# Tuning a nanobody against a Bacillaceae lipoprotein

The surface this nanobody covered combined strand residues with neighbouring loops, mixing hydrophobic side chains with polar and charged ones. It belonged to a membrane lipoprotein lipid attachment site-containing protein from Bacillaceae.

Target sequence: MKRFLVGAILLLILSGCQSYETMSLLDESVETVNVSESQGRGDMNQEILHSFNKEKELKFWERAITNARLQSGGEALDNPDYDVMVEYKAEDAARLPTHAIHLWLGKEGEKSYFMYIEGDGVYETSAKVTKEMREYLLSGE

Starting nanobody: QVQLVESGGGLVQAGGSLRLSCAASGFRLGLYNMYWYRQAPGKEREWVAAIRVFGDKTEYADSVKGRFTISRDNAKNTVYLQMNSLKPEDTAVYYCYVHRRREYWGQGTQVTVSA

Folding the sequences together gives this model.
Amino acid sequence: MKRFLVGAILLLILSGCQSYETMSLLDESVETVNVSESQGRGDMNQEILHSFNKEKELKFWERAITNARLQSGGEALDNPDYDVMVEYKAEDAARLPTHAIHLWLGKEGEKSYFMYIEGDGVYETSAKVTKEMREYLLSGE
Amino acid sequence: QVQLVESGGGLVQAGGSLRLSCAASGFRLGLYNMYWYRQAPGKEREWVAAIRVFGDKTEYADSVKGRFTISRDNAKNTVYLQMNSLKPEDTAVYYCYVHRRREYWGQGTQVTVSA
């Protein structure tokens, strides 16, 4: 009986690893979203490919990122396709962080994935969001 | 283990120059905006300079504009403050700063400008 109780506790702990966590940004106005082609994990390519600063564009990127859901089973991902840098408006330039994010952009009909460059969680998007990101990044809008 | 270690402070006569360095460890400096602050005795810590993540955008407090230059070398994981035409009012402890999810401060380096 005591061995089964310990086993049940361990199983409950393991099954509790499911997450409804979404990716976070600061509760601050975003000034710019810059996208570069990625050159691998752990750093950001400094050569900007796209710079988004229009309200509609910023709202899209904010939603795409903050609606992404943490995956529960460590996905083995290859090299990212893009690096995404979120910069916030700051009346005091000294105060706010940036968010640097890797993006694995799926094909149309597929999901896409985000990861904080210095983080360990993989966050997934919907196929609808993939299509919209592809329009921003691949068609020249 | 994030660390910021400042160096290059010292005693200098008015009109002189100093170059401060801030060596970063435990994170990639090129992913973040980097800042210099200073604190004179009996005063609040004040912002001095910022360098944005892309390296070509710099900002300065009005009191140092035209005299100080912030720069960085991402390959060396280091940010710099070149201070020219120093004045006695520039006397302070100078701090390197980054905000990553929480704030991190260096230990500071003393700059003393004598008349």
């Amino acid at each position: 009986m005591k061995r089964f109780l310990v086993g049940a506790i361990l199983l409950l702990i393991l099954s509790g690893c499911q997450s409804y966590e979404t990716m976070s940004l600061l509760d601050e106005s975003v000034e710019t979203v810059n996208v570069s082609e990625s050159q691998g994990r752990g750093d950001m390519n400094q050569e900007i490919l796209h710079s988004f600063n229009k309200e509609k564009e910023l709202k899209f990127w904010e939603r795409a990122i903050t609606n992404a859901r943490l995956q529960s089973g460590g996905e083995a991902l290859d090299n990212p396709d893009y690096d995404v840098m979120v910069e916030y408006k700051a009346e005091d330039a000294a105060r706010l962080p940036t968010h640097a994010i890797h993006l694995w952009l799926g094909k149309e009909g597929e999901k896409s994935y985000f990861m904080y460059i210095e983080g360990d969680g993989v966050y997934e998007t919907s196929a609808k969001v993939t299509k919209e990101m592809r329009e921003y990044l691949l068609s020249g809008e | 283990q994030v660390q910021l270690v400042e160096s290059g402070g010292g005693l200098v006569q008015a009109g002189g120059s100093l170059r401060l360095s801030c060596a970063a460890s435990g994170f990639r400096l090129g992913l973040y905006n980097m800042y210099w602050y200073r604190q004179a005795p009996g005063k609040e810590r004040e912002w001095v300079a910022a360098i944005r993540v892309f390296g070509d955008k710099t900002e300065y407090a009005d009191s140092v504009k035209g005299r100080f230059t912030i720069s960085r070398d991402n390959a060396k994981n280091t940010v710099y403050l070149q201070m020219n035409s120093l004045k006695p009012e520039d006397t302070a402890v100078y701090y390197c700063y980054v905000h990553r999810r929480r704030e991190y401060w260096g230990q500071g380096t003393q700059v003393t400008v004598s008349a």

All structures and binding effects here came from computation rather than experiment. Each mutant was built from, and compared with, the best design so far, called the template. Substitutions always refer to the nanobody, and numbering runs sequentially along each chain.

## 1. F54G

F54G came out behind in the prediction. In CDR2, Phe54 had rested against the target's Asn34, Met44, Gln46, Ile48 and Met85. Glycine gave no reliable binding pose, probably because it left that patch uncovered and loosened the loop.

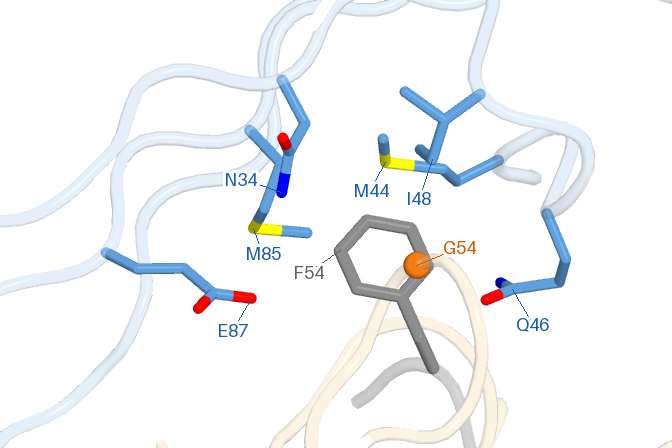
F54G near target Asn34, Met44, Gln46, Ile48 and Met85, with the old side chain gray, the new residue orange and target residues blue. Each close-up shows one of several predicted models, with close polar atoms joined by dashes; the text counts only contacts that most of the models share.

## 2. Y35V/F54V

Y35V/F54V brought a large predicted gain and became the template. Val35 in CDR1 met target Arg95, whereas tyrosine had lain against Ala93 and Ala94. Val54 kept target Asn34, Ile48 and Met85, trading Met44 and Gln46 for Glu87.

Binder Asn33 gained hydrogen bonds to the backbone of target Ala93 and Ala94, while binder His99 lost its bond to Arg95. Smaller side chains may have let the target loop settle better, though neither substitution could be credited alone.

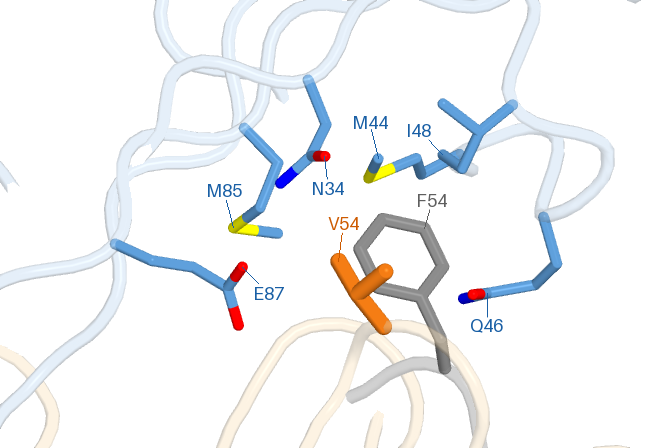
F54V with target Asn34, Met44, Gln46, Ile48, Met85 and Glu87.

## 3. V53A/E59R

V53A/E59R scored about level with the template and was not kept. In CDR2, Ala53 retained target Met85 but lost Thr98, and Arg59 replaced glutamate's packing on target Ala94 with a hydrogen bond to the Glu91 backbone. Binder Arg52 gained a salt bridge to target Glu31, while contacts with target Arg95 fell away. Gains and losses may have cancelled.

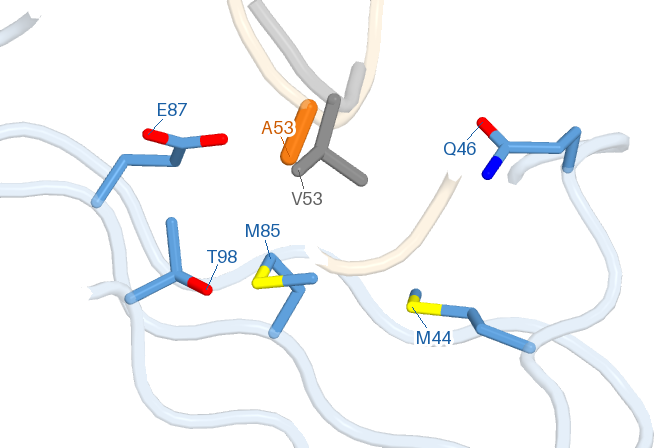
V53A beside target Met85 and Thr98.

## 4. V54A

V54A was expected to hurt, so valine stayed. Alanine touched target Glu87 and bonded to it through its backbone, but gave up Asn34, Ile48 and Met85. A lone methyl group apparently offered too little to replace that packing.

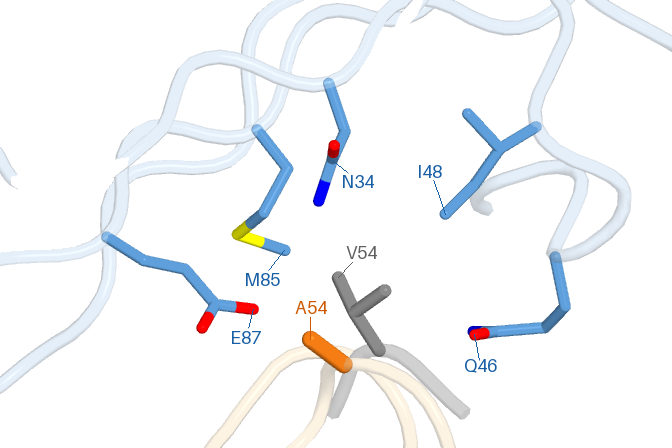
V54A with target Asn34, Ile48, Met85 and Glu87.

## 5. V35F/R52F

V35F/R52F scored far below the template, with no dependable pose. Val35 had touched target Arg95, while Arg52 in CDR2 had formed a salt bridge with target Glu87 and leaned on Ala93 and Ala94. Phenylalanine cannot supply that charge, and the rings may also have crowded the target loop.

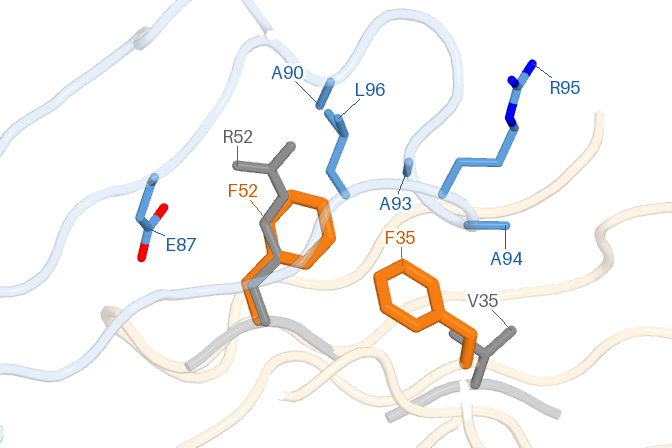
V35F/R52F near target Glu87, Ala93, Ala94 and Arg95.

## 6. N33D/V54F

N33D/V54F produced a large predicted loss, and the complex could not be modelled with confidence. Asn33 had hydrogen-bonded to the backbone of target Ala93, Ala94 and Leu96. Aspartate has the same shape but cannot donate hydrogen bonds from its charged side chain, a plausible cause. The simultaneous return of bulky Phe54, where valine had met target Ile48 and Met85, may also have mattered.

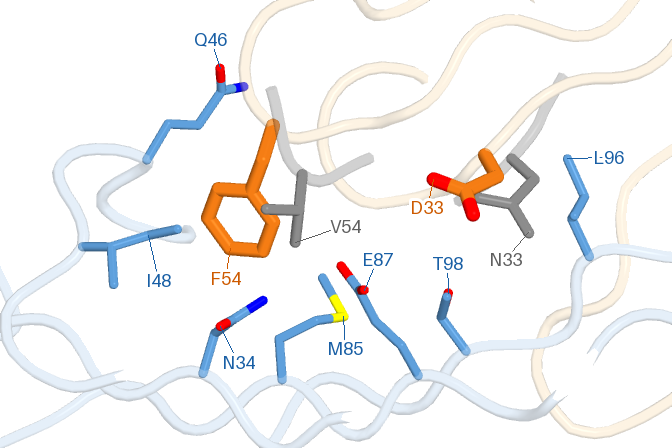
N33D/V54F with target Ile48, Met85, Glu87 and Leu96.

## 7. N33R/Y97L

N33R/Y97L fell far behind in the prediction, leaving the binding pose uncertain. Tyr97 in CDR3 had only grazed target Arg95, so suspicion rested more on replacing Asn33. Arginine can donate hydrogen bonds, but was probably too long to fit against the target backbone as the compact amide had.

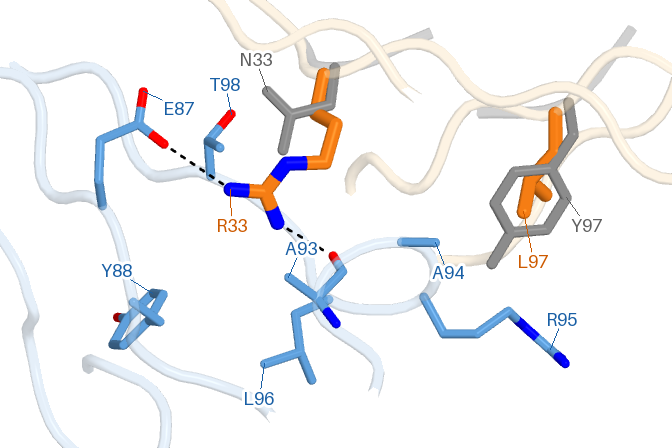
N33R/Y97L near target Ala93, Ala94, Arg95 and Leu96.

## 8. G30H/V35D

G30H/V35D was expected to hurt badly. In CDR1, Gly30 had only brushed target Gln46, whereas His30 lay against it and hydrogen-bonded to Asp43. Asp35, however, lost valine's packing and scarcely reached target Ala94 and Arg95, forming no salt bridge. Shielding an unpaired charge from water is costly and might have outweighed the new contacts, although the two effects were not separated.

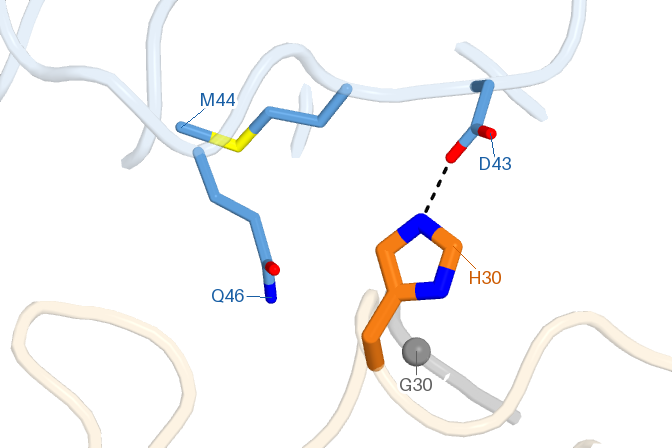
G30H with target Asp43, Met44 and Gln46.

## 9. L31H

L31H alone caused a large predicted loss, with no trustworthy pose. Leu31 in CDR1 had nestled among target Asp43, Met44, Ile117 and Glu118, its backbone bonded to Thr98. A flat, polar ring seemed a poor replacement for a branched hydrocarbon at what was likely an anchor point.

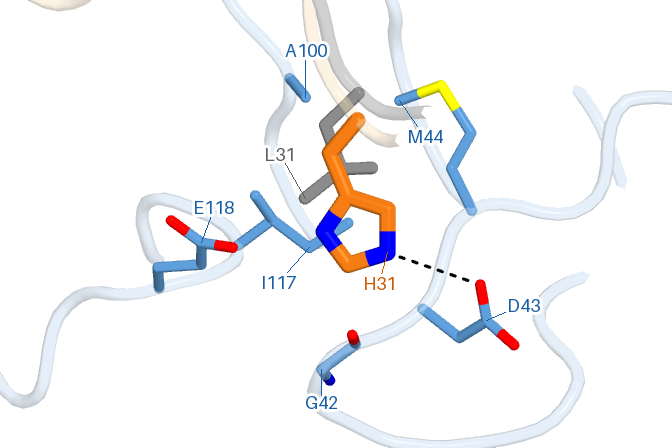
L31H among target Asp43, Met44, Ile117 and Glu118.

## 10. V54S

V54S made little predicted difference, and the template kept valine. Serine exchanged the packing on target Asn34, Ile48, Met85 and Glu87 for hydrogen bonds to Asn34 and Glu87. Binder Arg52 also gained bonds to target Glu31 and the Tyr88 backbone. Polar contacts apparently made up for the lost packing, as they had not with alanine, which lacks the hydroxyl.

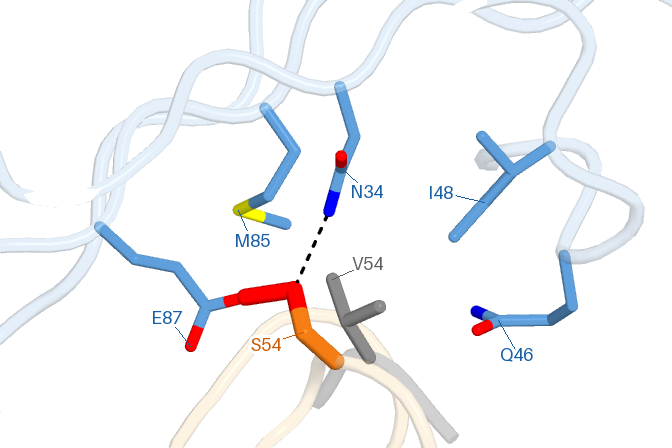
V54S with target Asn34, Ile48, Met85 and Glu87.

## 11. R52M/R100K

R52M/R100K scored below the template. Lys100 in CDR3 preserved arginine's salt bridge to target Glu118. Met52 still touched target Ala94 but could not pair with Glu87, and binder Asn33 lost its bonds to Ala93 and Ala94. Those losses were the likelier explanation, and new contacts from binder Tyr97 and Glu103 to target Arg95 did not rescue the mutant.

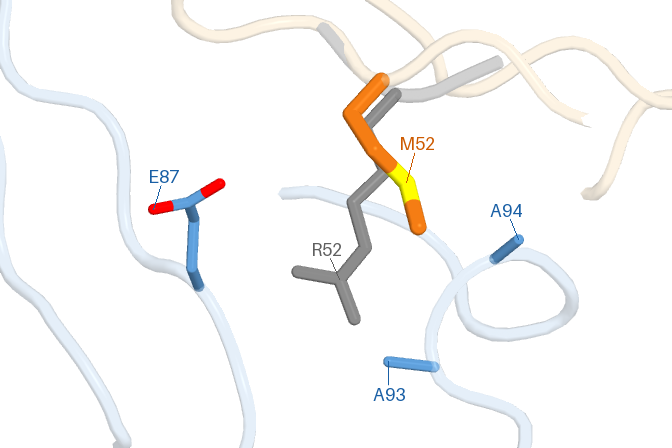
R52M beside target Glu87, Ala93 and Ala94.

## 12. F27H/V35A

F27H/V35A came out behind in the prediction. Position 27 in CDR1 hardly met target Glu118 with either side chain. Ala35 only skimmed target Ala94 and lost Arg95, as did framework residue Trp47. This suggested that alanine underfilled the space that valine had occupied.

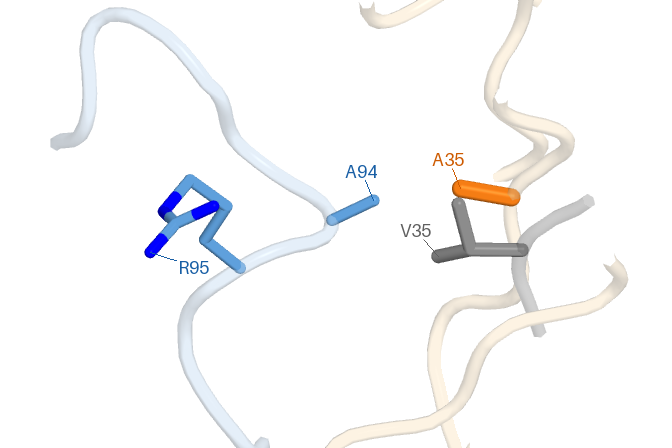
V35A near target Ala94 and Arg95.

## 13. V53P

V53P was expected to help and became the template. Like valine, proline sat against target Met85 and Thr98. Binder Ala50 gained contact with target Ala94, while Asn33 lost its bond to that alanine and Val54 lost target Glu87. These shifts did not clearly explain the gain, but proline restricts the backbone and may have held CDR2 in a suitable shape.

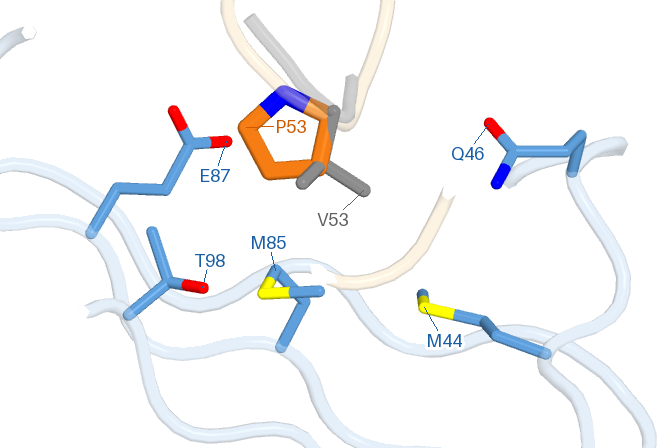
V53P against target Met85 and Thr98.

## 14. G30S/Y32H

G30S/Y32H came out ahead in the prediction, and both substitutions were carried forward. Ser30 hydrogen-bonded to target Asp43, replacing the glycine backbone's bond to Gln46. His32, also in CDR1, kept tyrosine's packing and hydrogen bonding with target Glu118. Both side chains can donate hydrogen bonds to carboxylates, which plausibly suited this acidic patch, though their separate shares remained unknown.

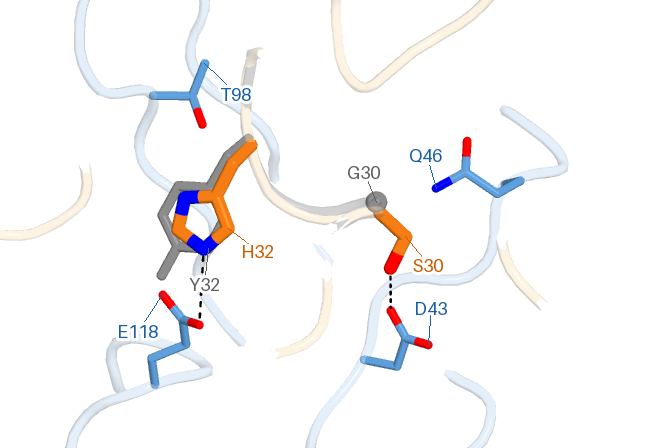
G30S/Y32H with target Asp43, Gln46 and Glu118.

## 15. R28T/P53V

R28T/P53V scored far below the template. Arg28 in CDR1 had lain along target Asp43 and formed a salt bridge with it, while Thr28 offered only a backbone hydrogen bond to target Glu118. Val53 kept target Met85 but lost Thr98. Undoing the favorable proline probably explained part of the drop, and the missing charge pair may have deepened it.

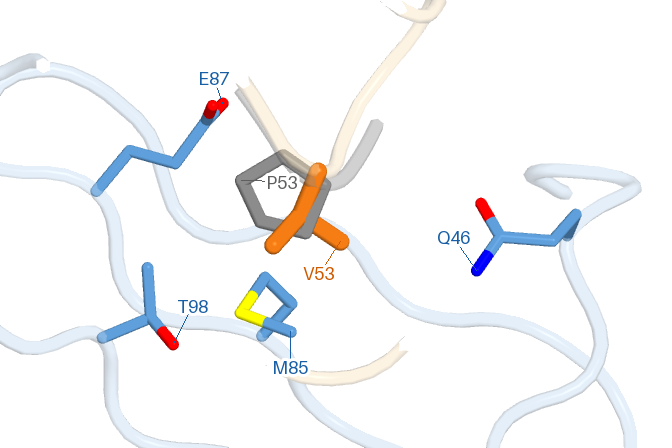
P53V beside target Met85 and Thr98.

## 16. H32T/V54F

H32T/V54F gave a predicted loss. Thr32 lost histidine's hydrogen bond and packing with target Glu118, making only faint contact with Thr98. Phe54 added target Met44 and Gln46 to valine's partners, showing that the ring could still fit in the model. The broader coverage did not yield a better design, perhaps because threonine was too short to reach the glutamate.

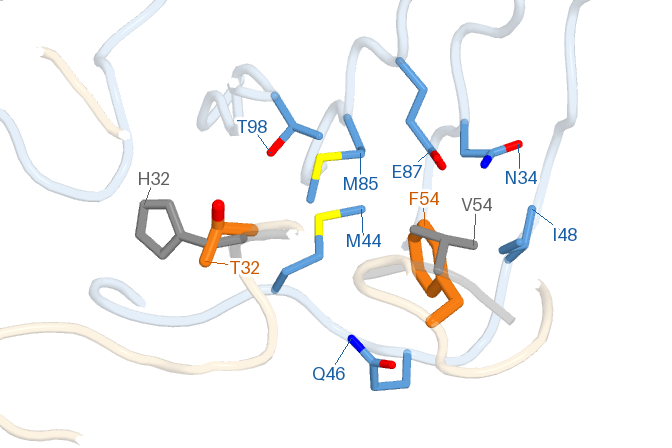
H32T/V54F with target Asn34, Met44, Gln46, Ile48, Met85 and Thr98.

## 17. E59D/R100Y

E59D/R100Y was expected to hurt and was not kept. The shorter Asp59 lost target Ala94 and found no lasting partner. Tyr100 rested against target Glu118 but could not reproduce arginine's salt bridge. Binder Val35 and Trp47 also lost target Arg95, so several losses could have contributed.

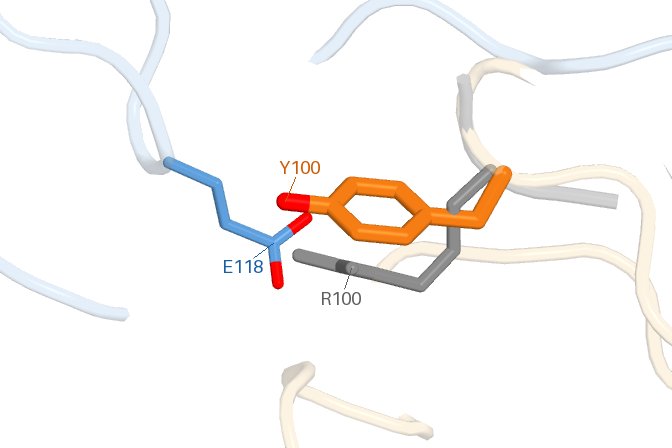
R100Y beside target Glu118.

## The resulting design

The best design was G30S/Y32H/Y35V/V53P/F54V, from mutant 14. It scored far above the starting nanobody in the prediction, with a confidently modelled interface.

Final nanobody: QVQLVESGGGLVQAGGSLRLSCAASGFRLSLHNMVWYRQAPGKEREWVAAIRPVGDKTEYADSVKGRFTISRDNAKNTVYLQMNSLKPEDTAVYYCYVHRRREYWGQGTQVTVSA

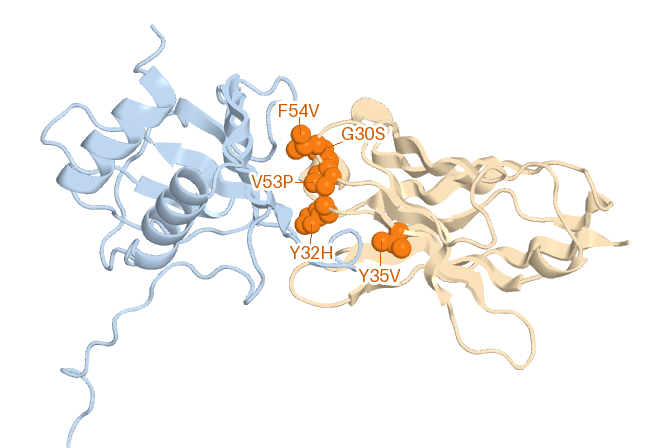
The final complex, with the target pale blue, the nanobody pale orange and the side chains that differ from the start as orange spheres.

## What this target wanted from a binder

The predictions favored a hydrophobic anchor flanked by partners for the target's acidic residues. Binder Leu31 filled the site around target Met44, Ala100 and Ile117. Binder Arg28 and Ser30 engaged target Asp43, His32 and Arg100 engaged target Glu118, and Arg52 paired with target Glu87.

Along the target loop from Ala93 to Leu96, the favored designs had a compact, neutral hydrogen-bond donor, Asn33, and a medium-sized hydrophobic residue, Val35. In CDR2, they had a rigid Pro53 against target Met85 and Thr98, followed by a side chain that either packed, like Val54, or hydrogen-bonded, like the serine tried before proline was introduced.

The clearest choices to avoid, each tested alone, were histidine at binder position 31 and glycine or alanine at 54. Paired substitutions also argued, less directly, against a charge at 33, a ring, an acid or alanine at 35, threonine at 32, and removing the positive charge at 28, 52 or 100.